# Minibinder changes against a TNT 1-94 Pol polyprotein

The target is the retrovirus-related Pol polyprotein from transposon TNT 1-94, from Araneoidea.

Target sequence, possibly a single domain: MEFRAHVDKLVGASNWSKWKRQAELLLCHHDVHELISGDRVCPVLAEDATPEVTVLYEKSRKSFMKDDSLAQLVLVGSMDDANVELTATCDSAKSIWEKLLSVYEQSSGQWLDRLMEQFFRSEKDGDDDVVTHIAKLQKNFSELNDELKRVAKITLPELLLMSRIMSTLPSEFFEFKSVWDQSLLRSGQSIS

Starting minibinder: EKKLKEKAREFKVEIIKEAEEDDGGDPEAIDEILLRAFRLMGNGDYEVFLEVREEIREEKKKKK

Structure prediction before any mutation:
Amino acid sequence: MEFRAHVDKLVGASNWSKWKRQAELLLCHHDVHELISGDRVCPVLAEDATPEVTVLYEKSRKSFMKDDSLAQLVLVGSMDDANVELTATCDSAKSIWEKLLSVYEQSSGQWLDRLMEQFFRSEKDGDDDVVTHIAKLQKNFSELNDELKRVAKITLPELLLMSRIMSTLPSEFFEFKSVWDQSLLRSGQSIS
Amino acid sequence: EKKLKEKAREFKVEIIKEAEEDDGGDPEAIDEILLRAFRLMGNGDYEVFLEVREEIREEKKKKK
Repeated sequence: MEFRAHVDKLVGASNWSKWKRQAELLLCHHDVHELISGDRVCPVLAEDATPEVTVLYEKSRKSFMKDDSLAQLVLVGSMDDANVELTATCDSAKSIWEKLLSVYEQSSGQWLDRLMEQFFRSEKDGDDDVVTHIAKLQKNFSELNDELKRVAKITLPELLLMSRIMSTLPSEFFEFKSVWDQSLLRSGQSIS
Repeated sequence: EKKLKEKAREFKVEIIKEAEEDDGGDPEAIDEILLRAFRLMGNGDYEVFLEVREEIREEKKKKK
């Protein structure tokens, strides 16, 4: 009874956010969070590996499997029976984690869709000055690229950020900026 | 105002060309994301993207 008061089991969407935070803290405590974050992956042996590389590979793989088993125990040990059954076909901590994300958190596709809609349909908030608006767009673009790198291993060019900035400012800002740049080039000064 | 629209179209063309340089990952995945992006930004932008993409694909066909 008292033992269970420290770790609430995942029962579903109702406690997903709380459980997720607790699970991540436990994984960090055991130094295995990197297995679900993607910073550490199962080693792969090259087809033409030398005997020396093969020995290093086997040692690294054994260490990975041990840590992955611990991560799986932390995750599975903190789930109710329905969630254990939901993840029964998963064979790694990362696959368990991704399965739970797909079920209880908005899917990576839905999160990506939200970031894309936020960035590409953004309009300047009437309460924001231009500098604040640009900073918000820059942050949104960075978050969008981070998510794209995570889920699809791609990044979008900076020209998209420039396009959104220009599209969301009043048209006279393009003319003002052009005239201002010409004046500053002659004086050798810059404005930030 | 006409000049600003032409500049915006040039930016979109440059974005598509930069994506072709394969500096951000899998070209097909980037193309899919750009397609969705231009759809979100507006109707005129989506049609321009489709036209430019078809022209680029036709050029690649002839180069091979």

Every structure and binding call here comes from computation, and none from experimental measurement.

## The helix faces and the edge of the loop

The first mutant combines E to Q at position 14 and I to F at position 15, both in helix 1, with I to L at position 33 in helix 2. Together they appear to impair predicted binding, so the starting design remains the parent.

In the parent, binder E14 and I15 both lie against target L159, and I15 also reaches L160. Binder I33 sits among target M116, L148, I154 and L156. The mutant cannot be placed on the target with confidence, so its contacts are unknown. A larger ring or a differently branched side chain may fit these hydrophobic surfaces poorly, but no single change can be blamed.

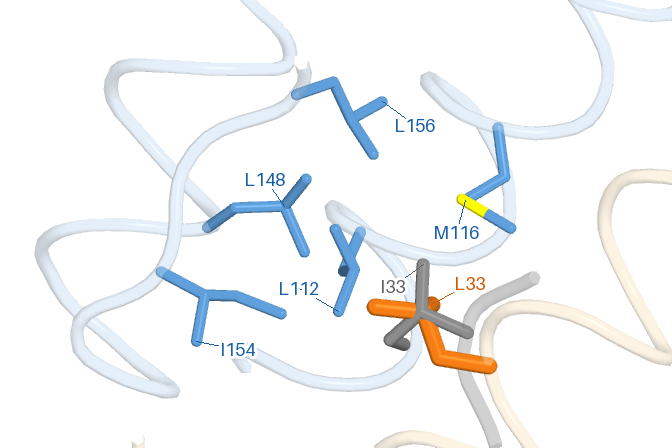
I to L at position 33 near target M116, L148, I154 and L156, with the old side chain in gray, the new one in orange and target residues in blue. Here and below, any dashes link polar atoms that lie close in one sampled model; the text follows the consensus of the predictions, so the two can differ.

For R to N at position 36, in helix 2, the predicted affinity flag is down. The parent's R36 forms a salt bridge with target D113 and rests against M116, while the mutant has no reliable bound model. Asparagine is neutral and much shorter, so it probably supplies neither the charge pairing nor the reach. R36 stays.

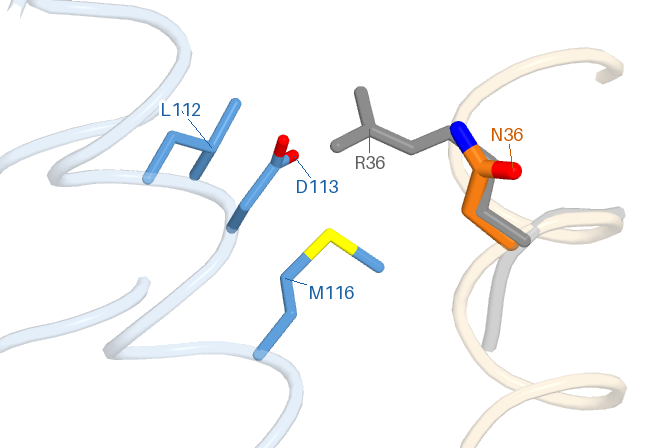
R to N at position 36, with the mutant overlaid on the parent's pose beside target L112, D113 and M116.

D to N at position 23, at the end of helix 1, is evaluated next, and the computed call is favorable. Binder D23 has no consistent partner on the target, whereas N23 lies against target I154 and hydrogen bonds to the backbone of T155. The backbone hydrogen bond between binder G24 and target T155 disappears in exchange.

Asparagine is about the size of aspartate, but it can donate a hydrogen bond and carries no charge to bury beside an isoleucine. Either property could account for the gain. This mutant becomes the parent.

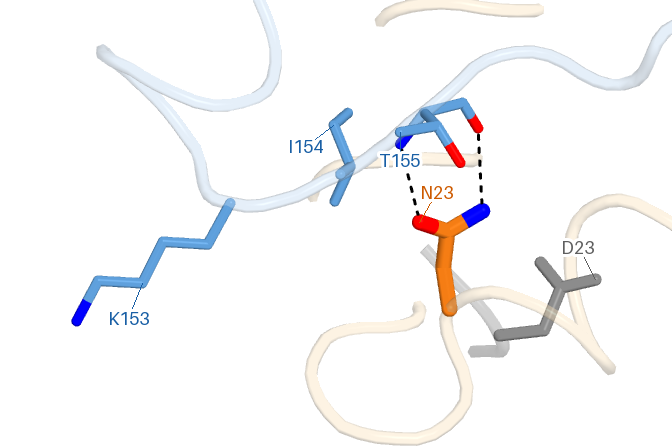
D to N at position 23, with target K153, I154 and T155.

## Side chains along the hydrophobic surface

One mutant carries K to L at position 7 in helix 1, along with A to L at position 29 and L to F at position 40 in helix 2. The set appears to impair predicted binding severely and is dropped.

In the parent, binder K7 touches target L185, binder A29 meets target I154, and binder L40 lies across target M116, E117, F120 and R121. No dependable placement emerges for the mutant. The extra bulk at positions 29 and 40 could crowd the interface, though this mutant cannot separate the changes.

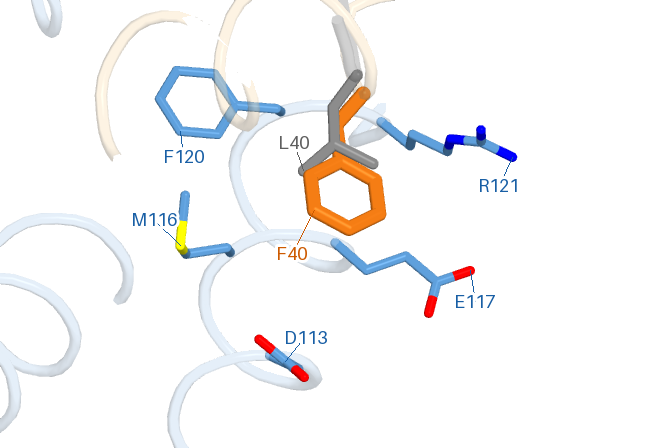
L to F at position 40, with target D113, M116, E117, F120 and R121.

With L to A at position 34, in helix 2, the predicted affinity flag is sharply down. Binder L34 only grazes target L156 and L160, and the alanine mutant's position on the target is uncertain. Such light contact does not explain so large a loss. The leucine may support the binder's own core or brace neighboring interface residues, which a methyl group would do poorly. L34 is kept.

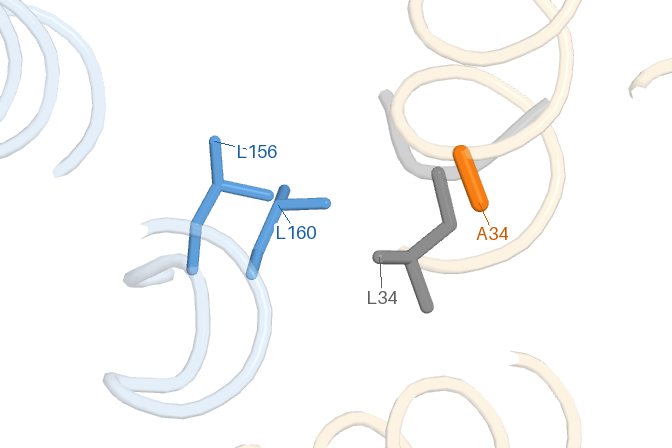
L to A at position 34, beside target L156 and L160.

The modelled binding call on F to I at position 11, in helix 1, is favorable. Binder F11 contacts target L159, S163, W180 and L184, while I11 keeps only W180 and L184. The contacts alone do not explain why a smaller footprint helps. One possibility is that a compact aliphatic side chain lets the helix settle more comfortably than a rigid ring does. I11 is carried forward.

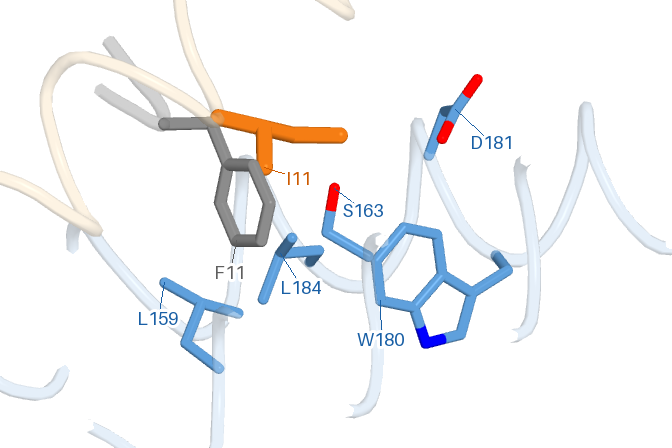
F to I at position 11, with target L159, S163, W180 and L184.

I to E at position 15, one turn along helix 1, appears to impair predicted binding greatly. Like the isoleucine, binder E15 lies against target L159 and L160, and it adds a hydrogen bond to S163. The likely problem is that a carboxylate must shed water to sit against leucines, a cost the hydrogen bond does not repay. The parent keeps I15.

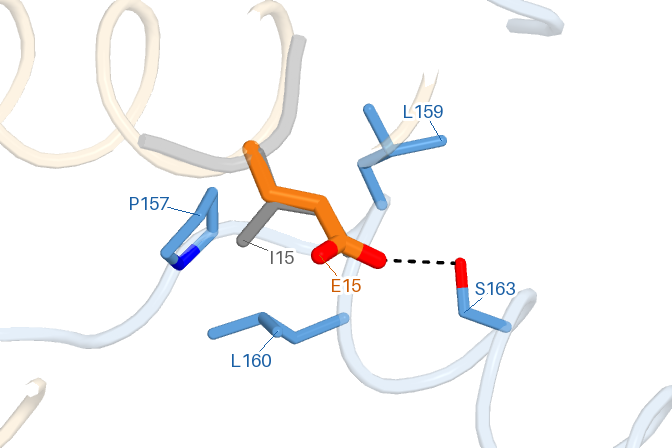
I to E at position 15, with target P157, L159, L160 and S163.

L to F at position 40 now comes alone, and its predicted affinity flag is far down. Binder L40 contacts target M116, E117, F120 and R121. The phenylalanine keeps M116 and E117, picks up D113 and makes a backbone hydrogen bond to R121, but loses F120.

The whole binder shifts as well. Its A37 gains target M116, while its I11, A29 and I33 lose target W180, I154 and M116, respectively. The ring seems to fit only by displacing both helices, and it is not kept. This change could have contributed to the earlier combined loss, although that does not clear the changes at positions 7 and 29.

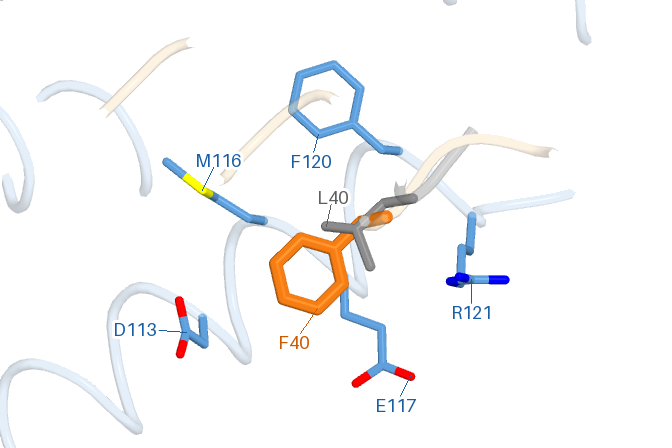
L to F at position 40 as a single change, with target D113, M116, E117, F120 and R121.

A to V at position 37, in helix 2, receives an unfavorable computed binding call. Binder A37 sits against target F120, and V37 keeps that contact while reaching L156. Elsewhere, binder A29 loses target I154, and binder I33 loses target M116 and L156. Valine's added methyl groups may act as a wedge, gaining a local contact while loosening the rest of the helix. Alanine stays.

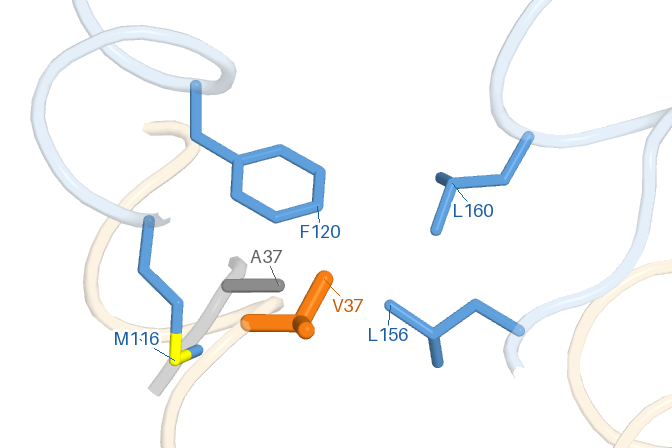
A to V at position 37, with target M116, F120, L156 and L160.

## The connecting loop and the periphery

D to N at position 26, in the loop between helices 1 and 2, appears to improve predicted binding. Binder D26 only brushes target A152 and I154. N26 settles against I154 and hydrogen bonds to the backbone of target K153. As at position 23, a neutral amide probably suits this mix of exposed backbone and hydrophobic side chain better than a carboxylate does. N26 joins the parent.

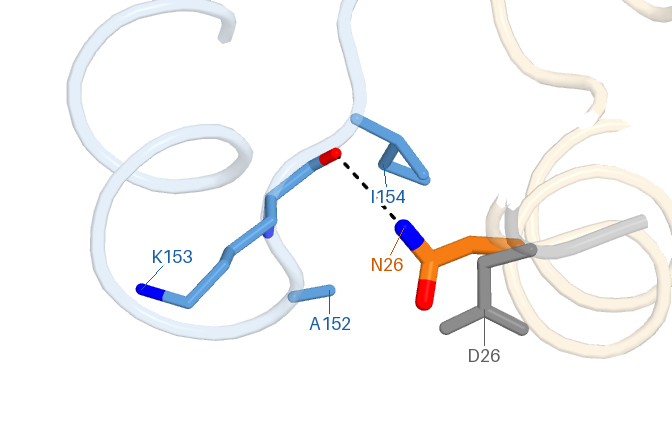
D to N at position 26, with target A152, K153 and I154.

For K to R at position 7, early in helix 1, the predicted affinity flag is flat. In this parent, binder K7 makes only glancing contact with target D181 and L185, and R7 finds no lasting partner. The positive charge is conserved and no salt bridge forms, which fits the unchanged outcome. K7 remains.

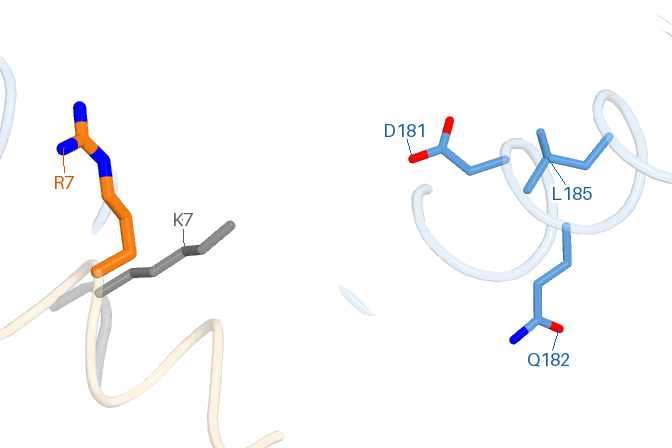
K to R at position 7, near target D181, Q182 and L185.

K to A at position 62, in helix 3, is evaluated, and the predicted effect on binding is neutral. Neither side chain holds a contact with the target, so removing this distant charge presumably leaves the interface undisturbed. The change is not carried forward.

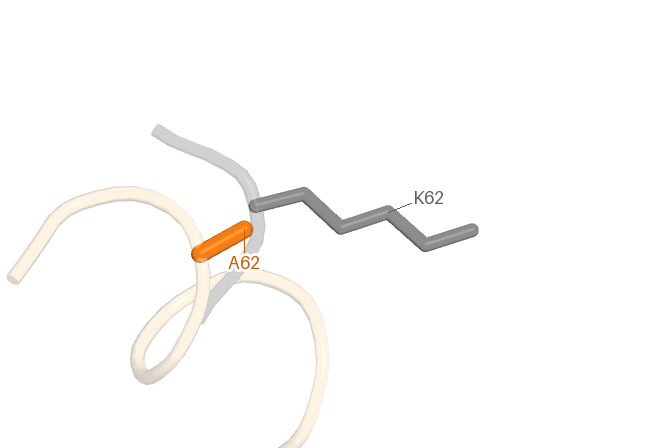
K to A at position 62, with the parent overlaid on the mutant's pose and no target residue near enough to draw.

E to Q at position 10, in helix 1, appears to have no effect on predicted binding. Neither binder E10 nor Q10 engages the target consistently in this comparison. Replacing an acid with its amide seems to offer little when the amide gains no partner, and the parent retains E10.

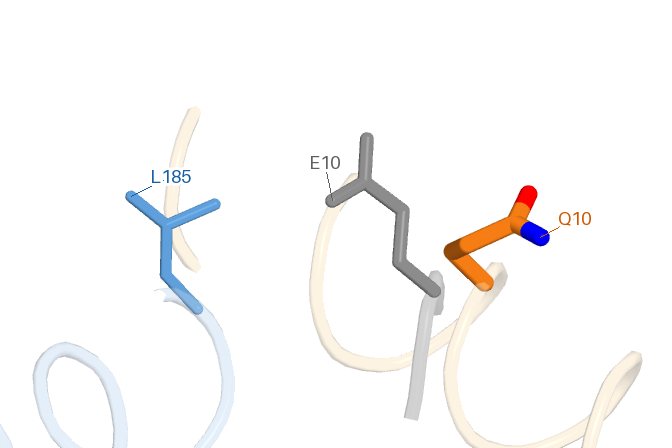
E to Q at position 10, near target L185.

## Along helix 1

The next mutant combines E to L at position 14, E to F at position 20 and D to E at position 22, all in helix 1. Its predicted affinity flag is up.

Binder E14 lies against target L159, whereas L14 meets G188. Position 20 has no persistent target contact with either side chain. Binder D22 skims target P157, and E22 skims both T155 and P157. Elsewhere, binder I11 gains target L185, and the hydrogen bond from binder N26 moves from the backbone of target K153 to that of A152.

Glycine has no side chain and can leave room for a leucine to pack closely, so L14 is a plausible contributor. None of the changes is tested alone, however, and the credit belongs to the set. All three enter the parent.

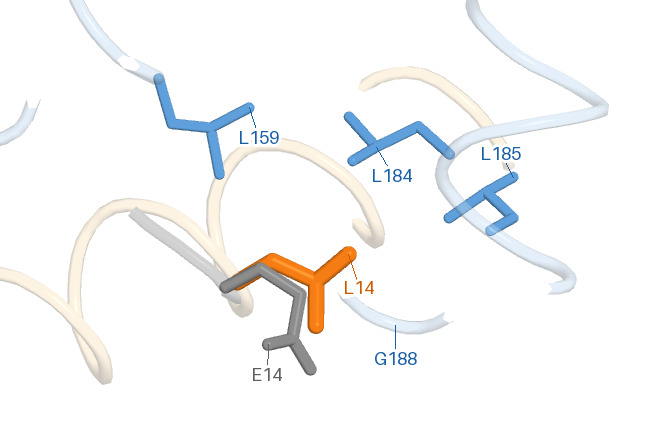
E to L at position 14, with target L159, L184, L185 and G188.

For K to Y at position 12, the computed binding call is neutral. Binder K12 has no regular contact with the target, and Y12 only just reaches target S163. The ring probably buries too little surface to matter, and K12 stays.

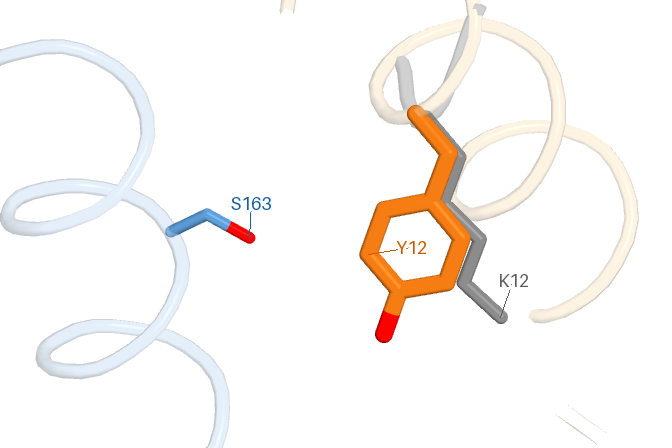
K to Y at position 12, near target S163.

E to P at position 18 appears to impair predicted binding severely. Binder E18 rests against target P157, and P18 loses that contact without finding another. Proline also lacks the backbone amide hydrogen that a helix uses for internal bonding, so it may distort the segment that presents binder I15 and N23. The parent keeps E18.

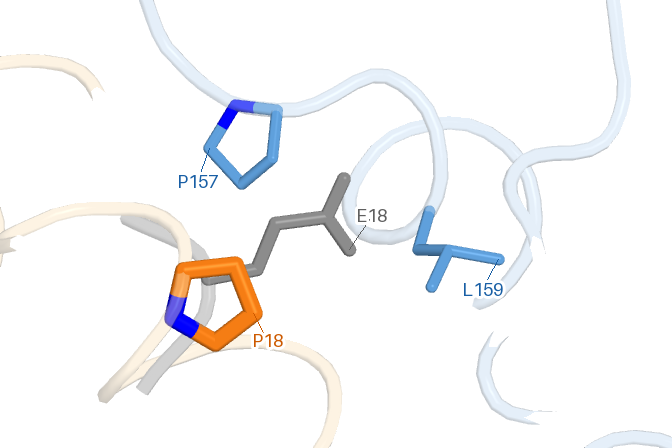
E to P at position 18, with target P157 and L159.

## The whole interface

The best design carries F to I at position 11, E to L at position 14, E to F at position 20, D to E at position 22, and D to N at positions 23 and 26. Its predicted binding is far better than that of the starting design, and its interface is modelled with confidence.

Final sequence: EKKLKEKAREIKVLIIKEAFEENGGNPEAIDEILLRAFRLMGNGDYEVFLEVREEIREEKKKKK

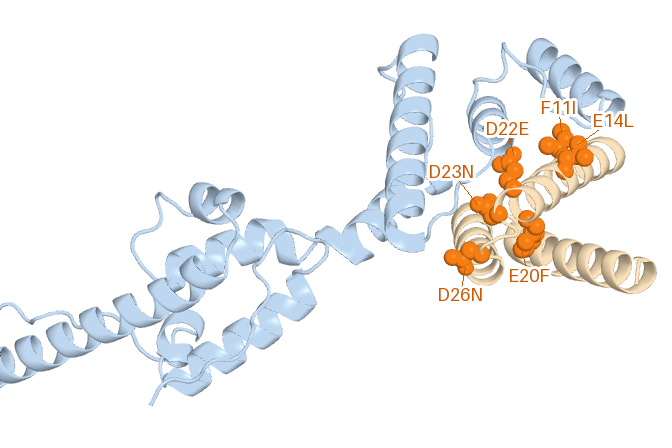
The whole final complex, with the target in pale blue, the binder in pale orange and side chains that differ from the start as orange spheres.

The predictions favor a binder that meets this target's hydrophobic surface with closely fitted, mostly aliphatic side chains. On helix 1, binder I11 meets target D181, L184 and L185, and binder I15 covers target L159 and L160. Binder E18 and A19 rest on target P157. Binder L14 lies against target G188, though it is supported only as part of a combined change.

On helix 2, binder A29, I30 and I33 gather around target I154, with I33 also reaching M116, L148 and L156. Binder A37, L40 and M41 surround target F120. Here the predictions prefer a small residue at position 37, leucine at positions 34 and 40, and a long, positive arginine at position 36 to pair with target D113. Between the helices, they favor neutral amides at positions 23 and 26, which can touch target I154 while hydrogen bonding to the nearby backbone.

The predictions disfavor a negative charge at position 15, proline at position 18, added bulk at positions 37 and 40, and shortened side chains at positions 34 and 36. The single changes tried at positions 7, 10, 12 and 62 make little difference. A new contact is best judged by what happens around it, since several mutants gain one and still lose predicted affinity.